Designing a minibinder against ribosomal protein bS6

A methionine lies on the face of a beta sheet, among valines, leucines and a tyrosine, in small ribosomal subunit protein bS6 from Candidatus Gottesmanbacteria. This protein is the target, and a 74-residue minibinder meets it with a helix across the sheet and a strand along its edge. Every structure and outcome here is computed, not measured.

Target sequence: MRTYELMVVAKPDFPVDDEARRKSLVQDLVGEGVSVDTISVVGKKRLAYEIKKQTEGVYLLATLTGQSIKNAEIQKRANVNASVLRFLLIIKH

Starting binder: GKEEDEKLTQKILKEALEKVEEKFKKTEKDYVDLTHNFEVHGGEEYTVISNVPKKDTKQFLLTLETYLKVILSR

Each mutant is built on and compared with the best design so far, the incumbent.

The binder's helical Thr63 rests against target Met7, Tyr59 and Leu88. Does the T63I mutant still hold on as well as before? Yes, and it is predicted to hold better, becoming the incumbent. Ile63 keeps those partners and adds target Val9 and Arg86, although binder Ile49 and Gln59 lose contacts. A larger, wholly nonpolar side chain probably suits this greasy patch.

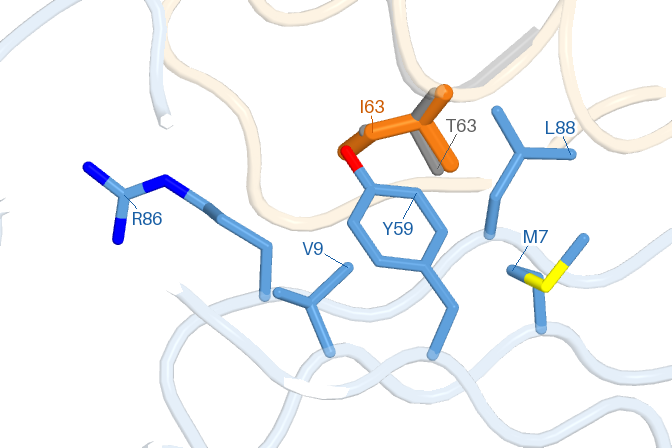
T63I beside target Met7, Val9, Tyr59, Arg86 and Leu88, with the old side chain gray, the new one orange and target residues blue. Each close-up shows one of several predicted models, with close polar atoms joined by dashes; only those that persist from model to model count as bonds in the text.

One turn along, binder Thr66 touches target Met7, Lys45 and Tyr59. What is the expected outcome of T66V? Binding is predicted to be comparable, so threonine stays. The similarly shaped valine meets the same residues, suggesting that the hydroxyl matters little.

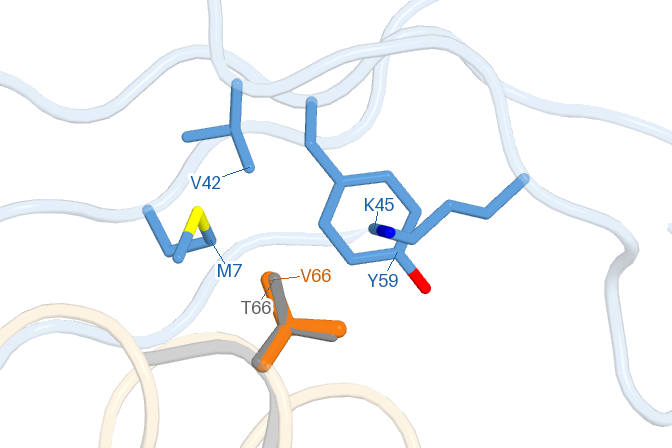
T66V with target Met7, Val42, Lys45 and Tyr59.

Tyr31, on the binder's first strand, leans on target Asn71. How would Y31F change the interaction? No real change is predicted, and the incumbent stands. Phe31 only grazes target Gln75, so the original contact seems dispensable.

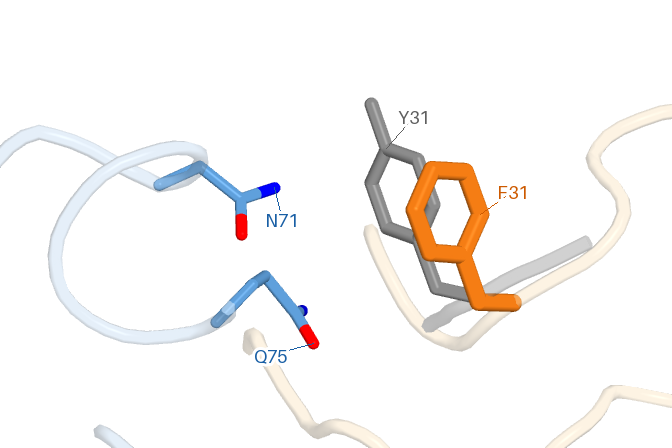
Y31F with target Asn71 and Gln75.

In the binder's helix, Leu62 sits against target Ala48, and Ile71 brushes target Glu5. What are L62V and I71L together likely to do to binding? Nothing much, by prediction, and neither is kept. Val62 skims target Lys45 and Tyr59, Leu71 finds no lasting partner, and binder Glu44 gains a salt bridge to target Lys92. Losses and gains may cancel.

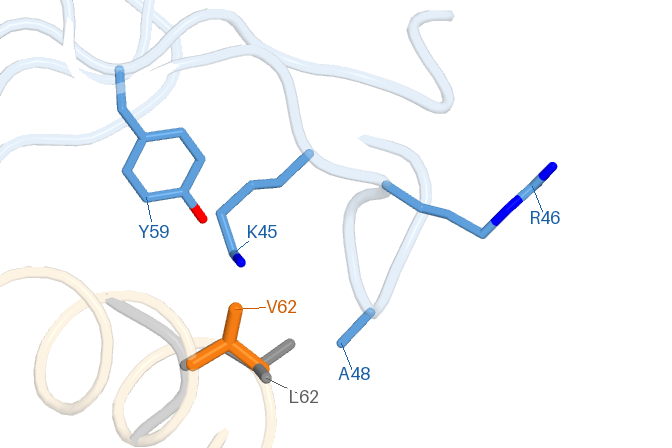
L62V with target Lys45, Arg46, Ala48 and Tyr59.

Asp33, on the binder's first strand, just reaches target Asn71. Would the binder bind better or worse after D33E? Neither, as predicted binding is similar, and aspartate stays. The longer glutamate still only brushes that asparagine, suggesting a peripheral position.

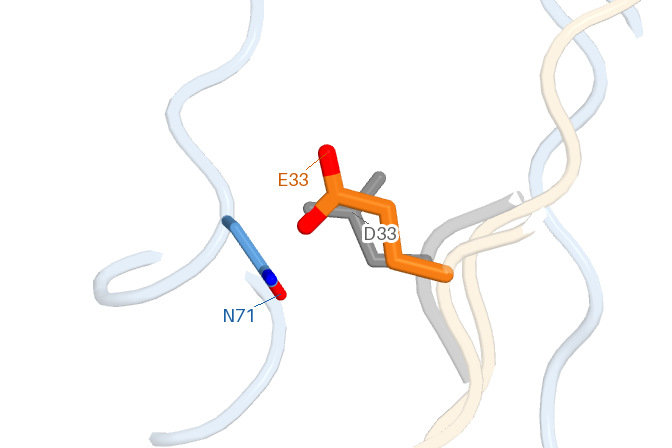
D33E with target Asn71.

The binder's helical Val70 nestles against target Val42 and Leu61. How would binding shift with V70T? It is predicted to weaken greatly, and the mutant is dropped. Thr70 has no stable contact, while binder Thr66 loses target Met7 and binder Tyr31 loses target Asn71. Threonine nearly matches valine in shape, so the likely cost is a hydroxyl facing a nonpolar surface.

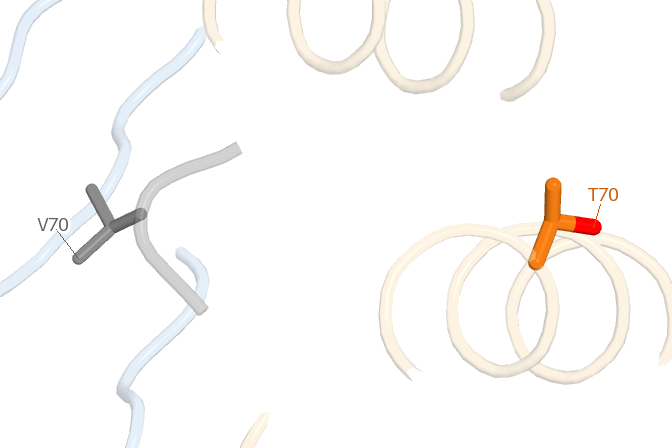
V70T, with the old binder laid onto the new pose and no target residue near enough to draw.

Binder Leu64, also helical, touches target Leu88. Does the L64R mutant hold on as well as before? Yes, about as well in the prediction, so leucine remains. Arg64 hardly reaches target Leu88, and other contacts shift: binder Asp56 gains a salt bridge to target Arg86, while binder Thr47 loses packing. Arginine's flexibility may let its charge stay in water.

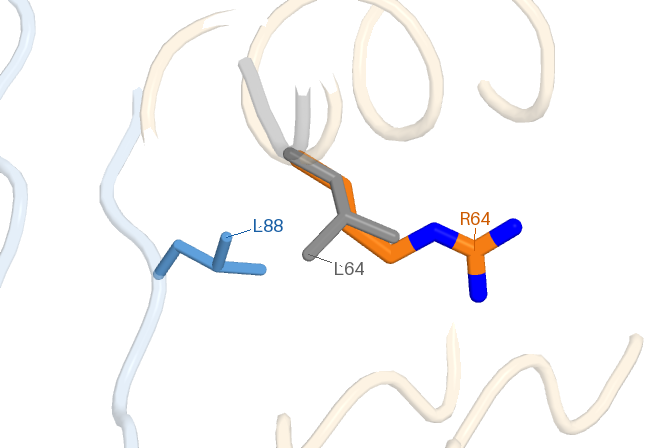
L64R with target Leu88.

Glu44, in a binder loop, lightly touches target Lys92. What outcome should be expected from E44Y? Predicted binding is severely impaired, and glutamate stays. The mutant cannot be placed reliably on the target. Losing a negative charge near lysine might contribute, but so faint a contact does not explain so large a drop.

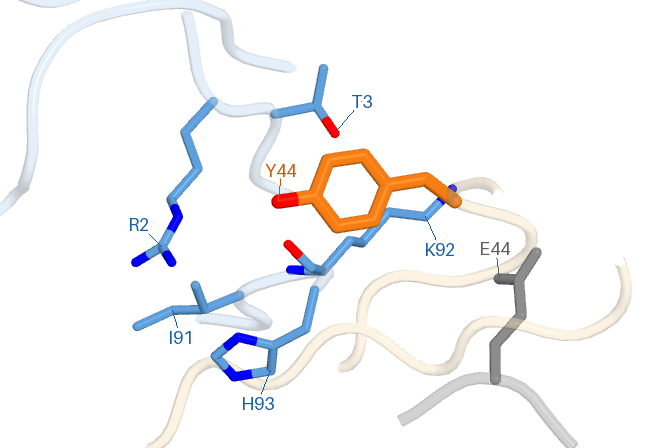
E44Y laid onto the earlier design's pose, near target Arg2, Thr3, Ile91, Lys92 and His93.

The binder's helical Gln59 touches target Leu47, Ala48 and Ile51 and hydrogen-bonds to the backbone of that alanine, which binder Leu62 also touches. How would Q59M with L62Q change the interaction? They are predicted to strengthen it, and both enter the incumbent. Met59 keeps the packing and adds target Tyr49, while Gln62 hydrogen-bonds to the backbone of target Arg46. Methionine plausibly suits the loop's nonpolar side chains and glutamine its backbone, but neither can be credited alone.

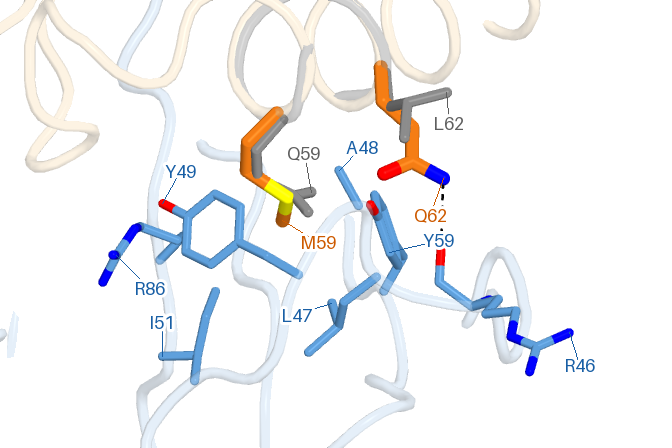
Q59M and L62Q with target Arg46, Leu47, Ala48, Tyr49 and Ile51.

Binder Gln62 now bonds to the target's backbone, and binder Asp33 still grazes target Asn71. What are D33A and Q62Y likely to do to binding? They are predicted to diminish it, so both are discarded. Ala33 makes no steady contact, and Tyr62 trades the hydrogen bond for packing against target Lys45. That lost bond is a plausible cause, though the two mutations cannot be separated.

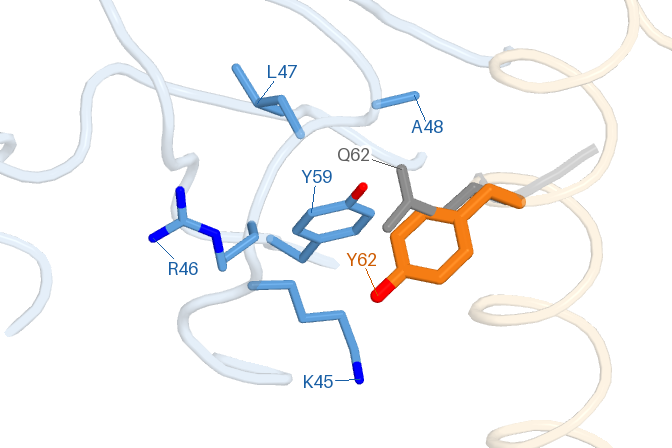
Q62Y with target Lys45, Arg46, Leu47, Ala48 and Tyr59.

Binder Ile63 contacts target Met7, Val9, Tyr59, Arg86 and Leu88. Would binding be better or worse after I63Q? Far worse, the prediction says, and isoleucine stays. Gln63 retains only target Val9, probably because its polar amide fits poorly on this largely nonpolar patch.

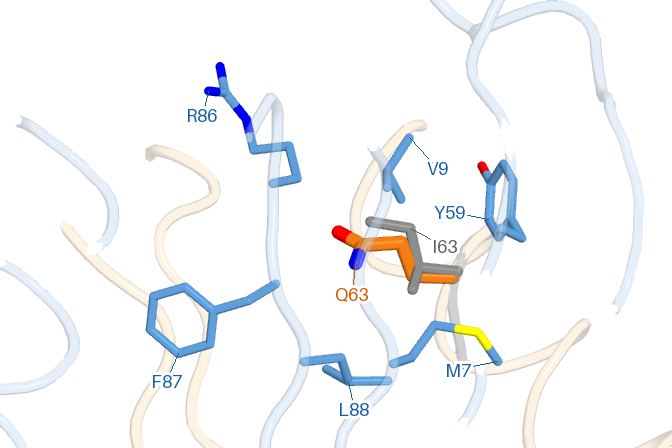
I63Q with target Met7, Val9, Tyr59, Arg86, Phe87 and Leu88.

With binder Ile63 still on that patch, how would binding shift after I63H? It is predicted to weaken sharply, leaving the incumbent in place. His63 reaches target Val9, Tyr59 and Arg86 but loses Met7 and Leu88, which even threonine touches. The position seems to prefer a beta-branched shape as well as nonpolar chemistry.

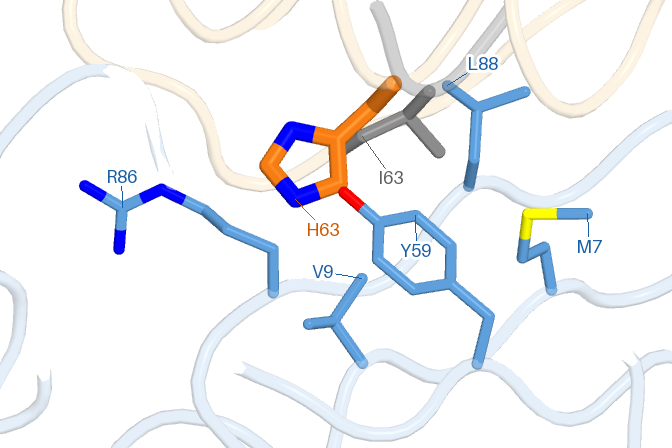
I63H with target Met7, Val9, Tyr59, Arg86 and Leu88.

Ser50, on the binder's second strand, touches target Leu88, hydrogen-bonds to the backbone of target Phe87 and bonds through its own backbone to target Gln75. Does the S50A mutant hold on as well as before? Yes, and even better by prediction, making it the incumbent. Ala50 merely brushes target Asn71. Among other shifts, binder Asp56 gains a salt bridge to target Arg86 and binder Tyr67 reaches target Met7. The local contacts do not explain the gain, so the binder may settle differently.

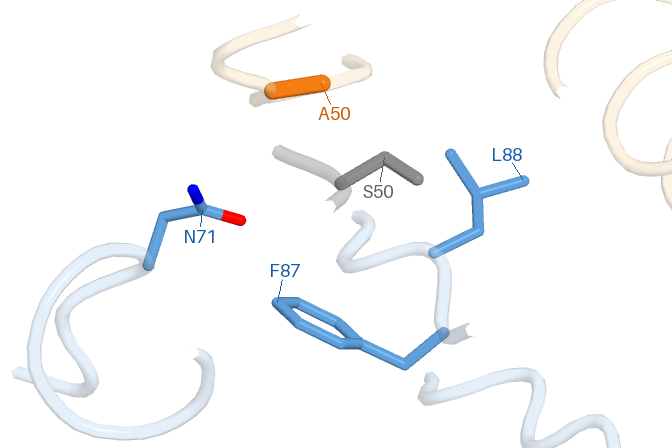
S50A with target Asn71, Phe87 and Leu88.

Next door, binder Ile49 pairs backbones with target Leu89 and rests on target Ile91. What is the expected outcome of I49V? Computed binding is comparable, and isoleucine is retained. Val49 only skims target Asn71, Leu89 and Ile91, while binder Leu64 gains contact with target Leu88, perhaps compensating.

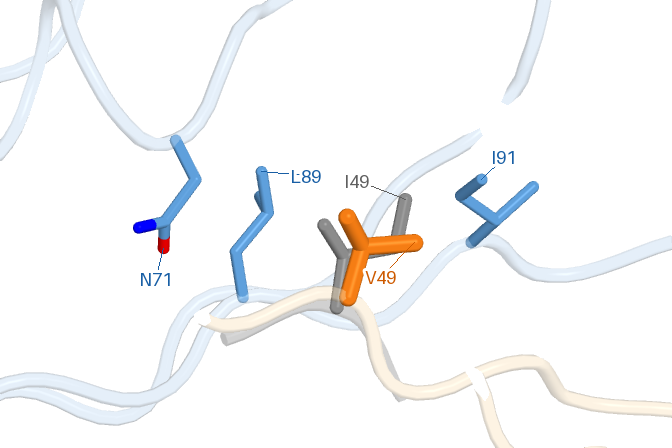
I49V with target Asn71, Leu89 and Ile91.

Binder Tyr46, in the loop before that strand, lies against target Ile90 and Lys92. How would Y46P change the interaction? It is predicted to strengthen it, and proline is kept. Pro46 only grazes target Ile90, Ile91 and His93, and binder Glu45 loses its backbone bond to target His93. However, binder Val48 and Leu64 now meet target Leu88, and binder Ile49 meets target Asn71. Proline may stiffen the loop and help seat the strand.

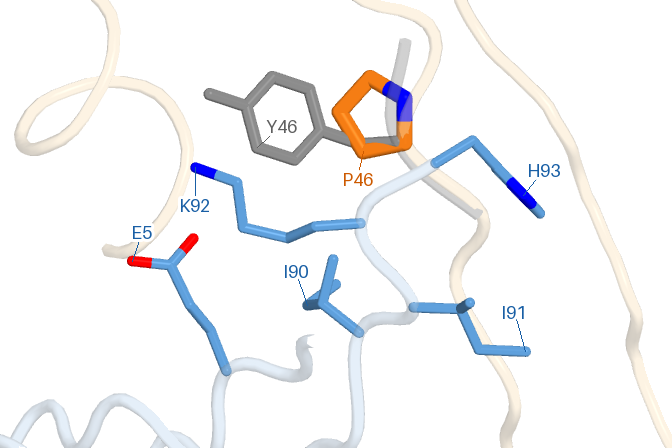
Y46P with target Glu5, Ile90, Ile91, Lys92 and His93.

Asn51, on the binder's second strand, now scarcely reaches target Asn71. What is N51D likely to do to binding? Essentially nothing is predicted to change, so asparagine stays. Asp51 makes the same glancing contact, probably leaving its charge in water.

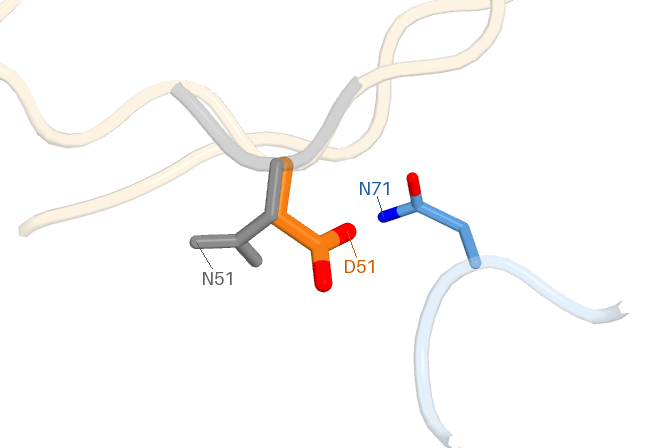
N51D with target Asn71.

The best design carries Y46P, S50A, Q59M, L62Q and T63I. It is predicted to bind far better than the starting binder, with a confidently modelled interface.

Final binder: GKEEDEKLTQKILKEALEKVEEKFKKTEKDYVDLTHNFEVHGGEEPTVIANVPKKDTKMFLQILETYLKVILSR

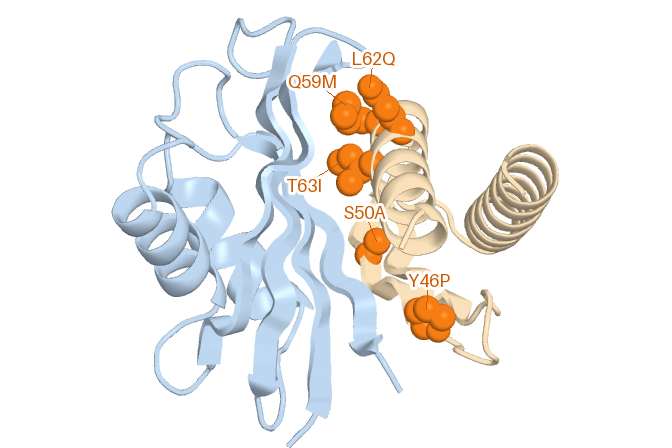
The final complex, with the target pale blue, the binder pale orange and side chains that differ from the start as orange spheres.

The predictions favor a binder helix with a nonpolar face: isoleucine at 63 over target Met7 and Leu88, and valine at 70 against target Val42 and Leu61. Beside the target loop around Ala48, they favor the combination of methionine at binder position 59 for packing and glutamine at 62 for backbone hydrogen bonds. Binder Tyr67 and Arg74 engage target Glu5, and binder Asp56 pairs with target Arg86, though no mutation tests these.

Along the sheet's edge, binder Thr47 and Ile49 pair backbones with target Ile91 and Leu89, and the predictions prefer rigid proline at binder position 46 and small alanine at 50. They are indifferent to the conservative changes tried at binder positions 31, 33, 49, 51 and 66. They disfavor polar side chains at 63 and 70, tyrosine in place of Glu44, and the combination of D33A with Q62Y.